The binder covers a mostly helical face of the Syntaxin 6/10/61 N-terminal domain-containing protein from Ciona intestinalis, where a nonpolar patch lies beside a run of acidic side chains. All structures and outcomes here come from computational prediction, and none is an experimental measurement.

Target sequence: MSVEDPFFVVKSEVEKSINNCRELHSRWRDMLNETKSMKRGDYDKVSNDLRNGLRSIEWDLEDLDETIGIVECNPAKFRIDGSELSARRDFISATRNRIVEMKNELNDPQAKAKADKLLRNNLLQNGLNHKKDKDRYSRLHIANENENNAFIDDH

The starting binder, a nanobody: QVQLVESGGGSVQAGGSLRLSCAASGNTSSLGIMGWFRQAPGKEREGVAALRTGSGRTYYADSVKGRFTVSLDNAKNTVYLQMNSLKPEDTALYYCAAMIWSFRLLWKNKDYYNYWGQGTQVTVSA

Backbone model:
Amino acid sequence: MSVEDPFFVVKSEVEKSINNCRELHSRWRDMLNETKSMKRGDYDKVSNDLRNGLRSIEWDLEDLDETIGIVECNPAKFRIDGSELSARRDFISATRNRIVEMKNELNDPQAKAKADKLLRNNLLQNGLNHKKDKDRYSRLHIANENENNAFIDDH
Amino acid sequence: QVQLVESGGGSVQAGGSLRLSCAASGNTSSLGIMGWFRQAPGKEREGVAALRTGSGRTYYADSVKGRFTVSLDNAKNTVYLQMNSLKPEDTALYYCAAMIWSFRLLWKNKDYYNYWGQGTQVTVSA
């Protein structure tokens, strides 16, 4: 079985991951802008799933960047012209920008302050009768593979 | 040209441990991922564990998470698979494999691996 061009297979998976992050980002915004209070479990699940999804895409973009160098060193072997290489770089750059926008919103101090207020409102409204939920699971499968982020010194 | 040679297979009782080694030689600087596949009789070859050589990030099949550990000795160009808490279902011919690409998303996909070892048998008795 011959090896196919891995760029397009990986690009397709990255596009799916971006779409999932956009859905999570929209839910995150709705929680902050459309509620009077919110449960910590619900907020933490959505925000953590979004952060983990964005981090995974960052790793995939690093991998895609490496292939640009490999292809540039052997353009005849990979049968890729300059127009296709430019399109690949454009995809990587555009995707990075979309990720940065979502990360900046997540890290915005005003968003954090608003989240803290909504979480406090839930505690005051319920007199500490807050519901622990088993929200570790939803239809999201982004982090089914535990990515080993362990520090490794021997490069 | 890269050559991969596995060793360390054998027979062990359920619950036991084995450590597989894969020595790589040749143009090993071109490798992005090194990993382990296994094939039981009558089944398709499946990805078990892999390591991204540049960063050291590791990947595992769900069936082996928490029990198997992949690691790399850069000085020896040798990848190891430490297999603990072995089950009869782990019985298979284990292959070392390597690809020139570093894609996390492809680590399980045998079709993207350029180099393969001859395999080493692991047998886990009940």
């Amino acid at each position: 079985m011959s090896v196919e061009d891995p760029f397009f297979v990986v690009k397709s998976e990255v596009e799916k991951s971006i779409n999932n992050c956009r859905e999570l980002h929209s839910r995150w915004r709705d929680m902050l802008n459309e509620t009077k209070s919110m449960k910590r479990g619900d907020y933490d699940k959505v925000s953590n799933d979004l952060r983990n999804g964005l981090r995974s895409i960052e790793w995939d973009l690093e991998d895609l960047d490496e292939t640009i160098g490999i292809v540039e060193c052997n353009p005849a072997k990979f049968r890729i012209d300059g127009s296709e290489l430019s399109a690949r770089r454009d995809f990587i750059s555009a995707t990075r920008n979309r990720i940065v926008e979502m990360k900046n919103e997540l890290n915005d101090p005003q968003a954090k302050a608003k989240a803290d207020k909504l979480l406090r409102n839930n505690l005051l409204q319920n007199g500490l009768n807050h519901k622990k939920d088993k929200d570790r699971y939803s239809r999201l499968h982004i982090a089914n593979e535990n990515e080993n982020n362990a520090f490794i010194d021997d490069h | 040209q890269v050559q991969l040679v596995e060793s360390g297979g054998g027979s062990v009782q359920a619950g036991g441990s084995l450590r597989l080694s894969c020595a790589a030689s040749g143009n090993t600087s071109s490798l992005g991922i090194m990993g382990w596949f296994r094939q039981a009789p009558g089944k398709e070859r499946e990805g078990v564990a892999a390591l991204r050589t540049g960063s050291g990030r590791t990947y595992y099949a769900d069936s082996v998470k928490g029990r198997f550990t992949v690691s790399l000795d850069n000085a020896k160009n040798t990848v190891y698979l430490q297999m603990n808490s072995l089950k009869p279902e782990d019985t298979a011919l284990y292959y070392c494999a390597a690809m020139i690409w570093s894609f996390r998303l492809l680590w399980k996909n045998k079709d993207y691996y350029n180099y393969w070892g001859q395999g080493t048998q692991v047998t886990v008795s009940a």

Numbering runs sequentially along each chain and follows no antibody scheme. The nanobody's CDR3 lies across the target's Pro6, Val10, Leu64, Thr67, Ile70 and Phe78, while arginines from CDR2 and CDR3 pair with its Asp60, Glu62, Asp63 and Glu66. Every edit is to the nanobody, and each variant is compared with the parent, the best design up to that point.

## Leu106→Tyr

Leu106, in CDR3, packs against the target's Pro6 and Val10. Tyrosine here is predicted to be severely damaging, and the model cannot place the binder with confidence. The site may not accommodate a long, rigid ring, though without a reliable pose that remains a guess.

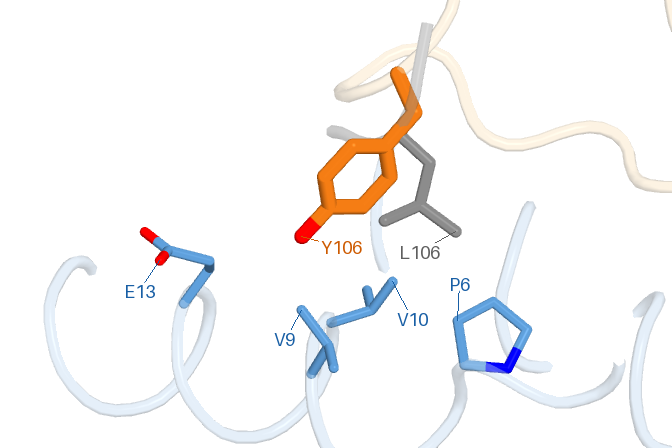
Leu106→Tyr beside the target's Pro6, Val9, Val10 and Glu13, with the old side chain gray, the new one orange and target residues blue. These views use one predicted model apiece and draw its polar contacts as dashes; a bond that most other predictions lack is treated as absent in the text.

## Phe103→Leu

Phe103 sits in the middle of the CDR3 contact, against the target's Pro6, Val10, Asp63, Leu64 and Thr67. With leucine, predicted affinity increases, and this variant becomes the parent.

Leucine keeps all those neighbors except Leu64. Elsewhere, the binder's Arg57 comes off the target's Trp59, and its Ser102 loses a hydrogen bond to Glu66. The contacts alone do not explain the gain, but a compact aliphatic group may settle between the helices more easily than a ring.

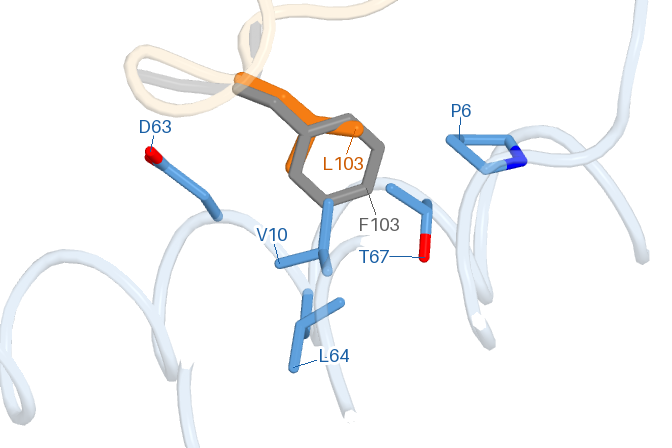
Phe103→Leu among the target's Pro6, Val10, Asp63, Leu64 and Thr67.

## Leu103→Tyr

The new Leu103, resting on the target's Pro6, Val10, Asp63 and Thr67, is changed to tyrosine. The variant scores below the parent, so leucine stays.

Tyrosine reaches Leu64 and hydrogen-bonds to Thr67, and the binder's Arg57 returns to Trp59, but its Trp101 loses contact with Thr67. The extra bulk probably disturbs neighboring packing, and the hydrogen bond may not repay the cost of burying a hydroxyl.

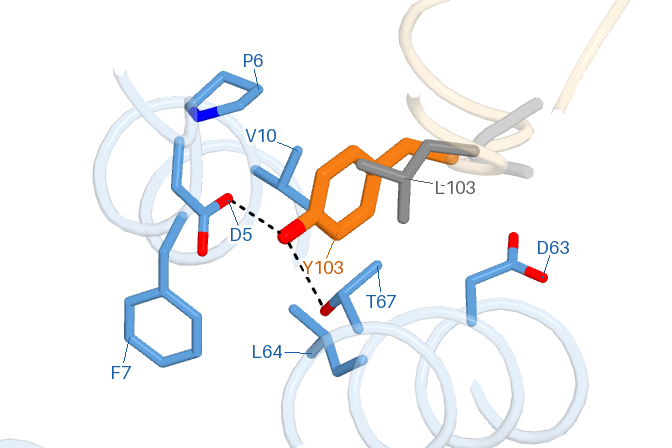
Leu103→Tyr with the target's Pro6, Phe7, Val10, Asp63, Leu64 and Thr67.

## Asp111→Asn

Asp111 belongs to CDR3 but has no lasting contact with the target. Removing its charge is predicted to be tolerated, with no clear gain, and the parent stands. Asparagine makes no steady contact either, so the position is probably too remote to feel the acidic surface.

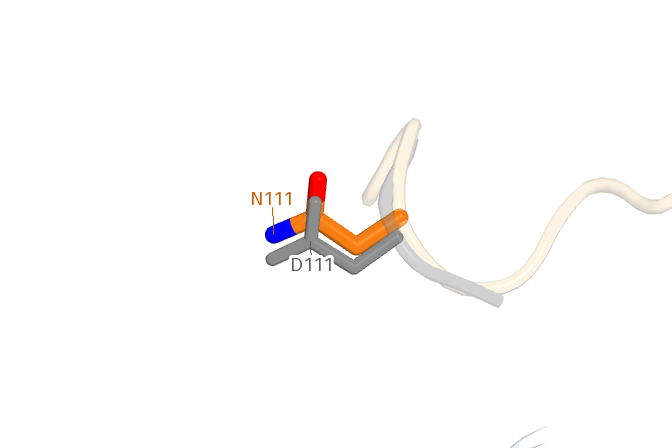
Asp111→Asn, with no target residue near enough to draw.

## Leu106→Trp

Here tryptophan replaces the leucine that lies on the target's Pro6 and Val10. Predicted affinity decreases sharply, and no trustworthy pose emerges. Taken with the tyrosine result, this suggests that large aromatics are the wrong shape for the site, however hydrophobic they are.

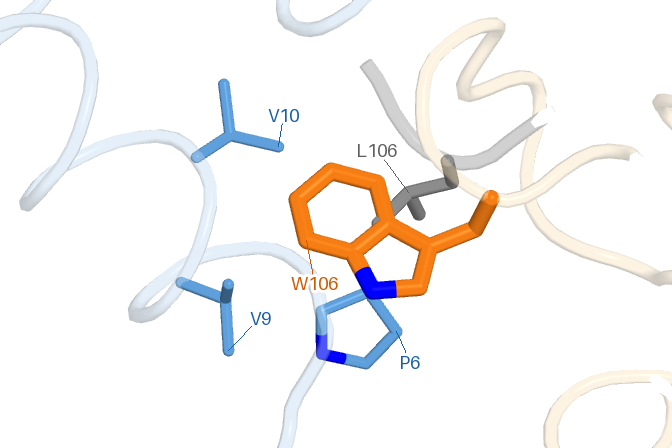
Leu106→Trp next to the target's Pro6, Val9 and Val10.

## Leu105→Glu

Leu105 of CDR3 leans against the target's Asp60. The glutamate variant scores far below the parent.

Glutamate packs against Val10, and the binder's Ser102 recovers its hydrogen bond to Glu66, but the new carboxylate sits close to Asp60. Repulsion between like charges is the likely cost, at the very aspartate that the binder's Arg104 uses for a salt bridge.

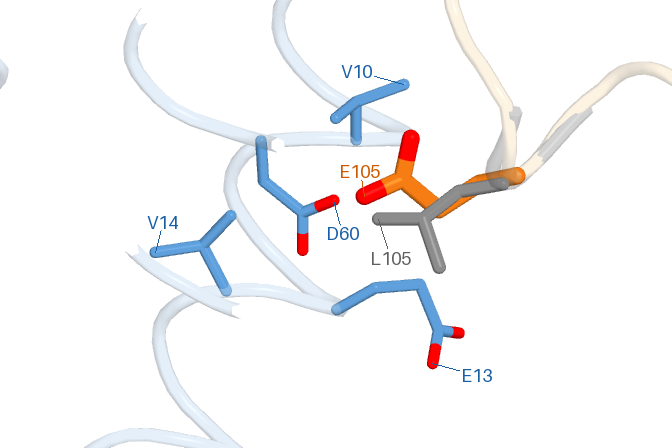
Leu105→Glu near the target's Val10, Glu13, Val14 and Asp60.

## Gly54→Ser

Gly54, in CDR2, makes no persistent contact with the target. Serine leaves predicted affinity essentially unchanged and is not kept. It also stays clear of the target, and the loop appears to accept a small side chain without profiting from it.

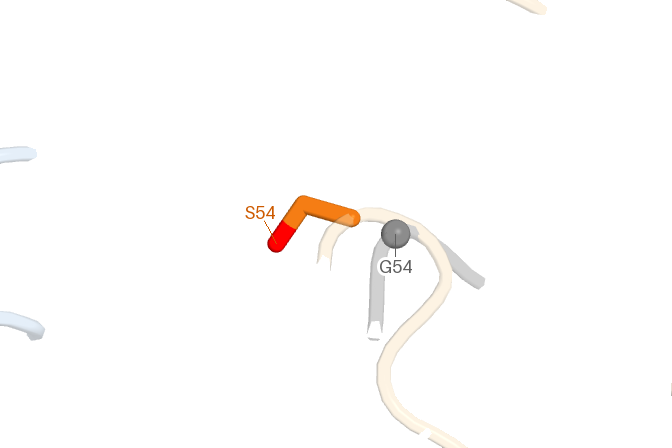
Gly54→Ser, with no target residue within drawing distance.

## Leu103→Arg

This edit puts arginine in place of the leucine held among the target's Pro6, Val10, Asp63 and Thr67. It is predicted to be highly damaging, leaving the complex without a dependable pose. Asp63 might seem to invite a positive charge, but the rest of the pocket is largely nonpolar, and burying a long charged group there is probably too costly.

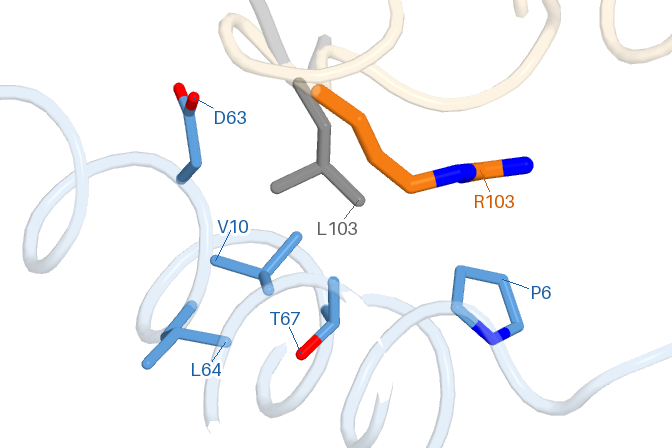
Leu103→Arg amid the target's Pro6, Val10, Asp63, Leu64 and Thr67.

## Tyr112→Arg

Tyr112, late in CDR3, rests on Glu4 and Pro6 near the target's N terminus. The arginine variant scores about level with the parent, which is retained.

Arginine trades that packing for a hydrogen bond to the backbone of the target's Ser2. The binder also regains the contacts of Arg57 with Trp59 and Ser102 with Glu66. The ring seems replaceable at this edge of the interface.

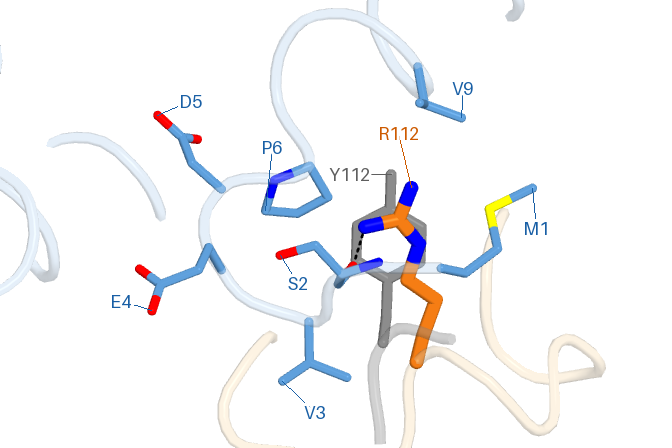
Tyr112→Arg alongside the target's Ser2, Val3, Glu4, Asp5 and Pro6.

## Tyr112→Lys

The same tyrosine, on the target's Glu4 and Pro6, now becomes lysine. The edit is predicted to be tolerated but offers no advantage, so tyrosine remains.

Lysine only grazes Glu4. The binder's Arg57 and Ser102 recover the same contacts as with arginine, and its Trp101 reaches the target's Asp5. A positive charge near this acidic stretch may offset the lost packing.

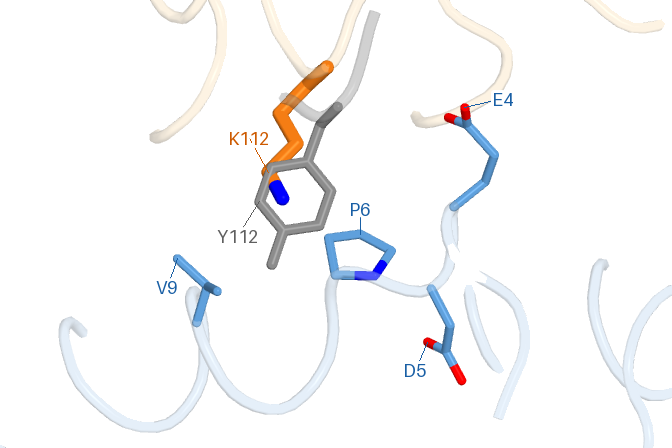
Tyr112→Lys by the target's Glu4, Asp5, Pro6 and Val9.

## Arg52→Lys

From CDR2, Arg52 forms salt bridges with the target's Asp63 and Glu66. Lysine is predicted to be advantageous, and the variant takes over as parent.

Lys52 pairs with Asp63 alone, while the binder's Arg57 settles onto Trp59. Giving up a salt bridge is no obvious route to improvement, but the slimmer side chain may let CDR2 seat better while preserving the charge.

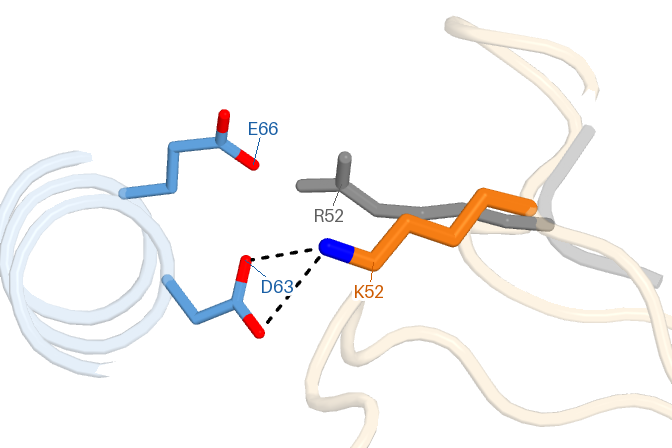
Arg52→Lys facing the target's Asp63 and Glu66.

## Leu106→Ser

In this parent, Leu106 packs mainly against the target's Val10. Shrinking it to serine brings a large drop in predicted affinity.

Serine scarcely reaches Pro6 and Val10, presumably leaving their nonpolar surface poorly covered. With both larger and smaller replacements faring badly, the site appears to need leucine's particular size and aliphatic character.

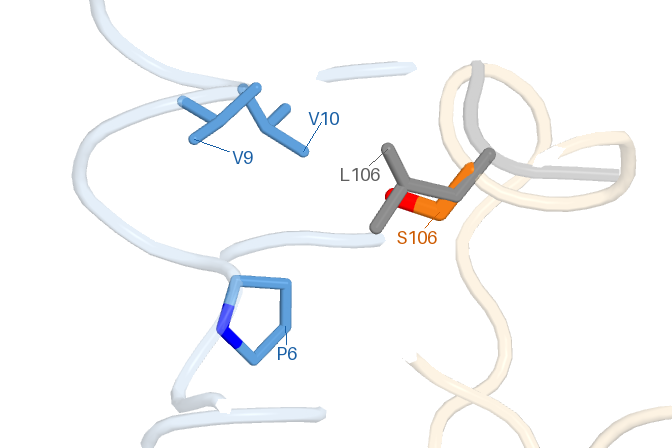
Leu106→Ser opposite the target's Pro6, Val9 and Val10.

## Tyr112→Asp

Tyr112, now resting on the target's Pro6, is replaced by aspartate. This variant scores below the parent and is dropped.

Aspartate holds no steady contact, although the binder's Leu103 gains one with Leu64. Arginine and lysine also gave up the ring without penalty, so the likely trouble is a short, negative side chain near the target's Glu4 and Asp5.

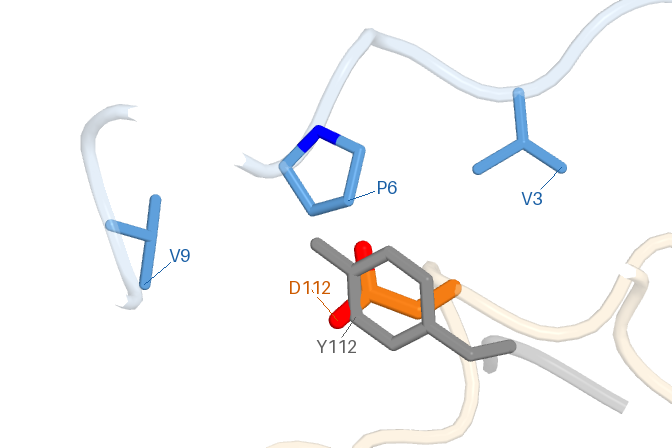
Tyr112→Asp with the target's Val3, Pro6 and Val9.

## Ser102→Ile

Ser102, between Trp101 and Leu103 in CDR3, only brushes the target's Asp63 and Glu66. Isoleucine is predicted to be damaging, and serine stays.

Ile102 packs against Glu66, the binder's Leu103 reaches Leu64, and its Arg104 hydrogen-bonds to Ser56. These added contacts do not account for the decline. A bulky, branched side chain may strain the loop or shield Glu66 from water.

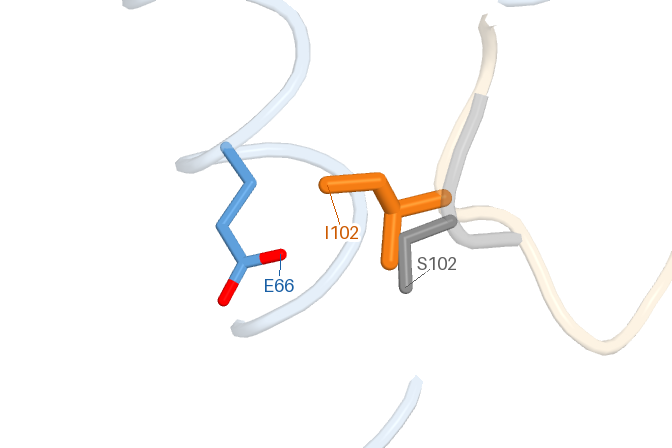
Ser102→Ile against the target's Glu66.

## Ser102→Pro

Proline is next at this serine, which lightly touches the target's Asp63 and Glu66. The variant scores above the parent and replaces it.

Pro102 packs against Glu66 and Ile70. Around it, the binder's Lys52 gains a salt bridge to Glu66, Arg57 gains one to Glu62, and Trp101 extends to Val71. Since isoleucine did not help, the benefit probably comes from proline's compact ring and constrained backbone, which could hold CDR3 in a shape that fits the helix.

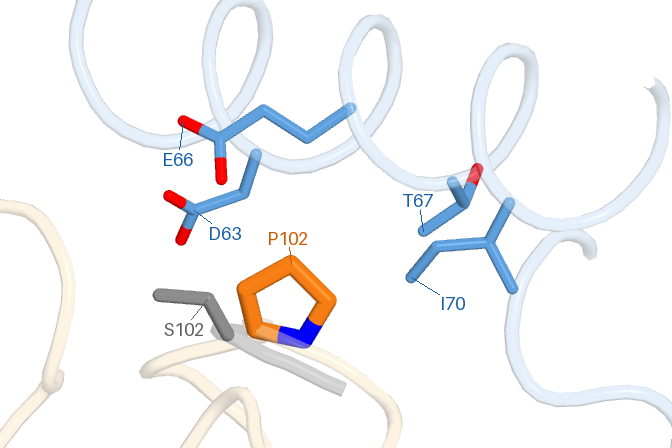
Ser102→Pro beside the target's Asp63, Glu66, Thr67 and Ile70.

## Arg57→Lys

Arg57, in CDR2, lies on the target's Trp59 and forms a salt bridge with Glu62. Predicted affinity barely moves with lysine, and arginine is kept.

Lys57 stays on Trp59 but loses the salt bridge, while the binder's Arg104 picks up a hydrogen bond to Ser56. Either long, positive side chain seems adequate, and the pairing with Glu62 appears dispensable.

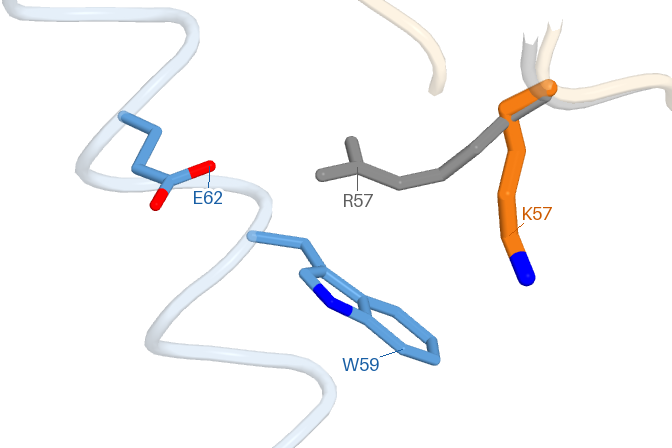
Arg57→Lys at the target's Trp59 and Glu62.

## The resulting design

The best design carries Arg52→Lys/Ser102→Pro/Phe103→Leu. It scores far above the starting nanobody, and its interface is predicted with confidence.

Final sequence: QVQLVESGGGSVQAGGSLRLSCAASGNTSSLGIMGWFRQAPGKEREGVAALKTGSGRTYYADSVKGRFTVSLDNAKNTVYLQMNSLKPEDTALYYCAAMIWPLRLLWKNKDYYNYWGQGTQVTVSA

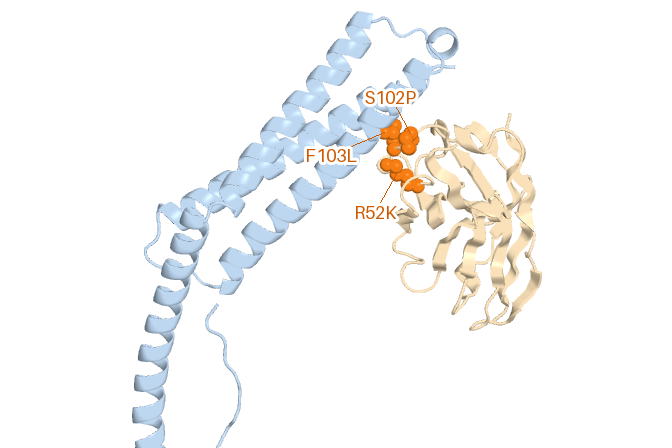
The whole final complex, with the target pale blue, the binder pale orange and the side chains that differ from the start as orange spheres.

## What this target wants

The predictions favor a closely fitted, nonpolar CDR3. Leucine is the best residue tried at both 103 and 106, covering the target's Pro6 and Val10, with Leu103 also reaching Leu64 and Thr67. Proline is preferred at 102, against Glu66 and Ile70. The binder's Trp101 spans Pro6, Thr67, Ile70, Val71 and Phe78, and its Ile100 adds to the cover on Phe78, though neither was varied.

Around this core, the predictions favor positive side chains facing the target's acidic helix: lysine at 52 for Asp63 and Glu66, and arginine or lysine at 57 over Trp59. The unedited Arg104 pairs with Asp60. At the edge, position 112 accepts tyrosine, arginine or lysine, and modest edits at 54 and 111 make little difference.

They disfavor acidic residues at 105 and 112, aromatics at 103 and 106, arginine at 103, serine at 106 and isoleucine at 102. On this surface, suitable shape and charge appear to matter more than simply adding contacts.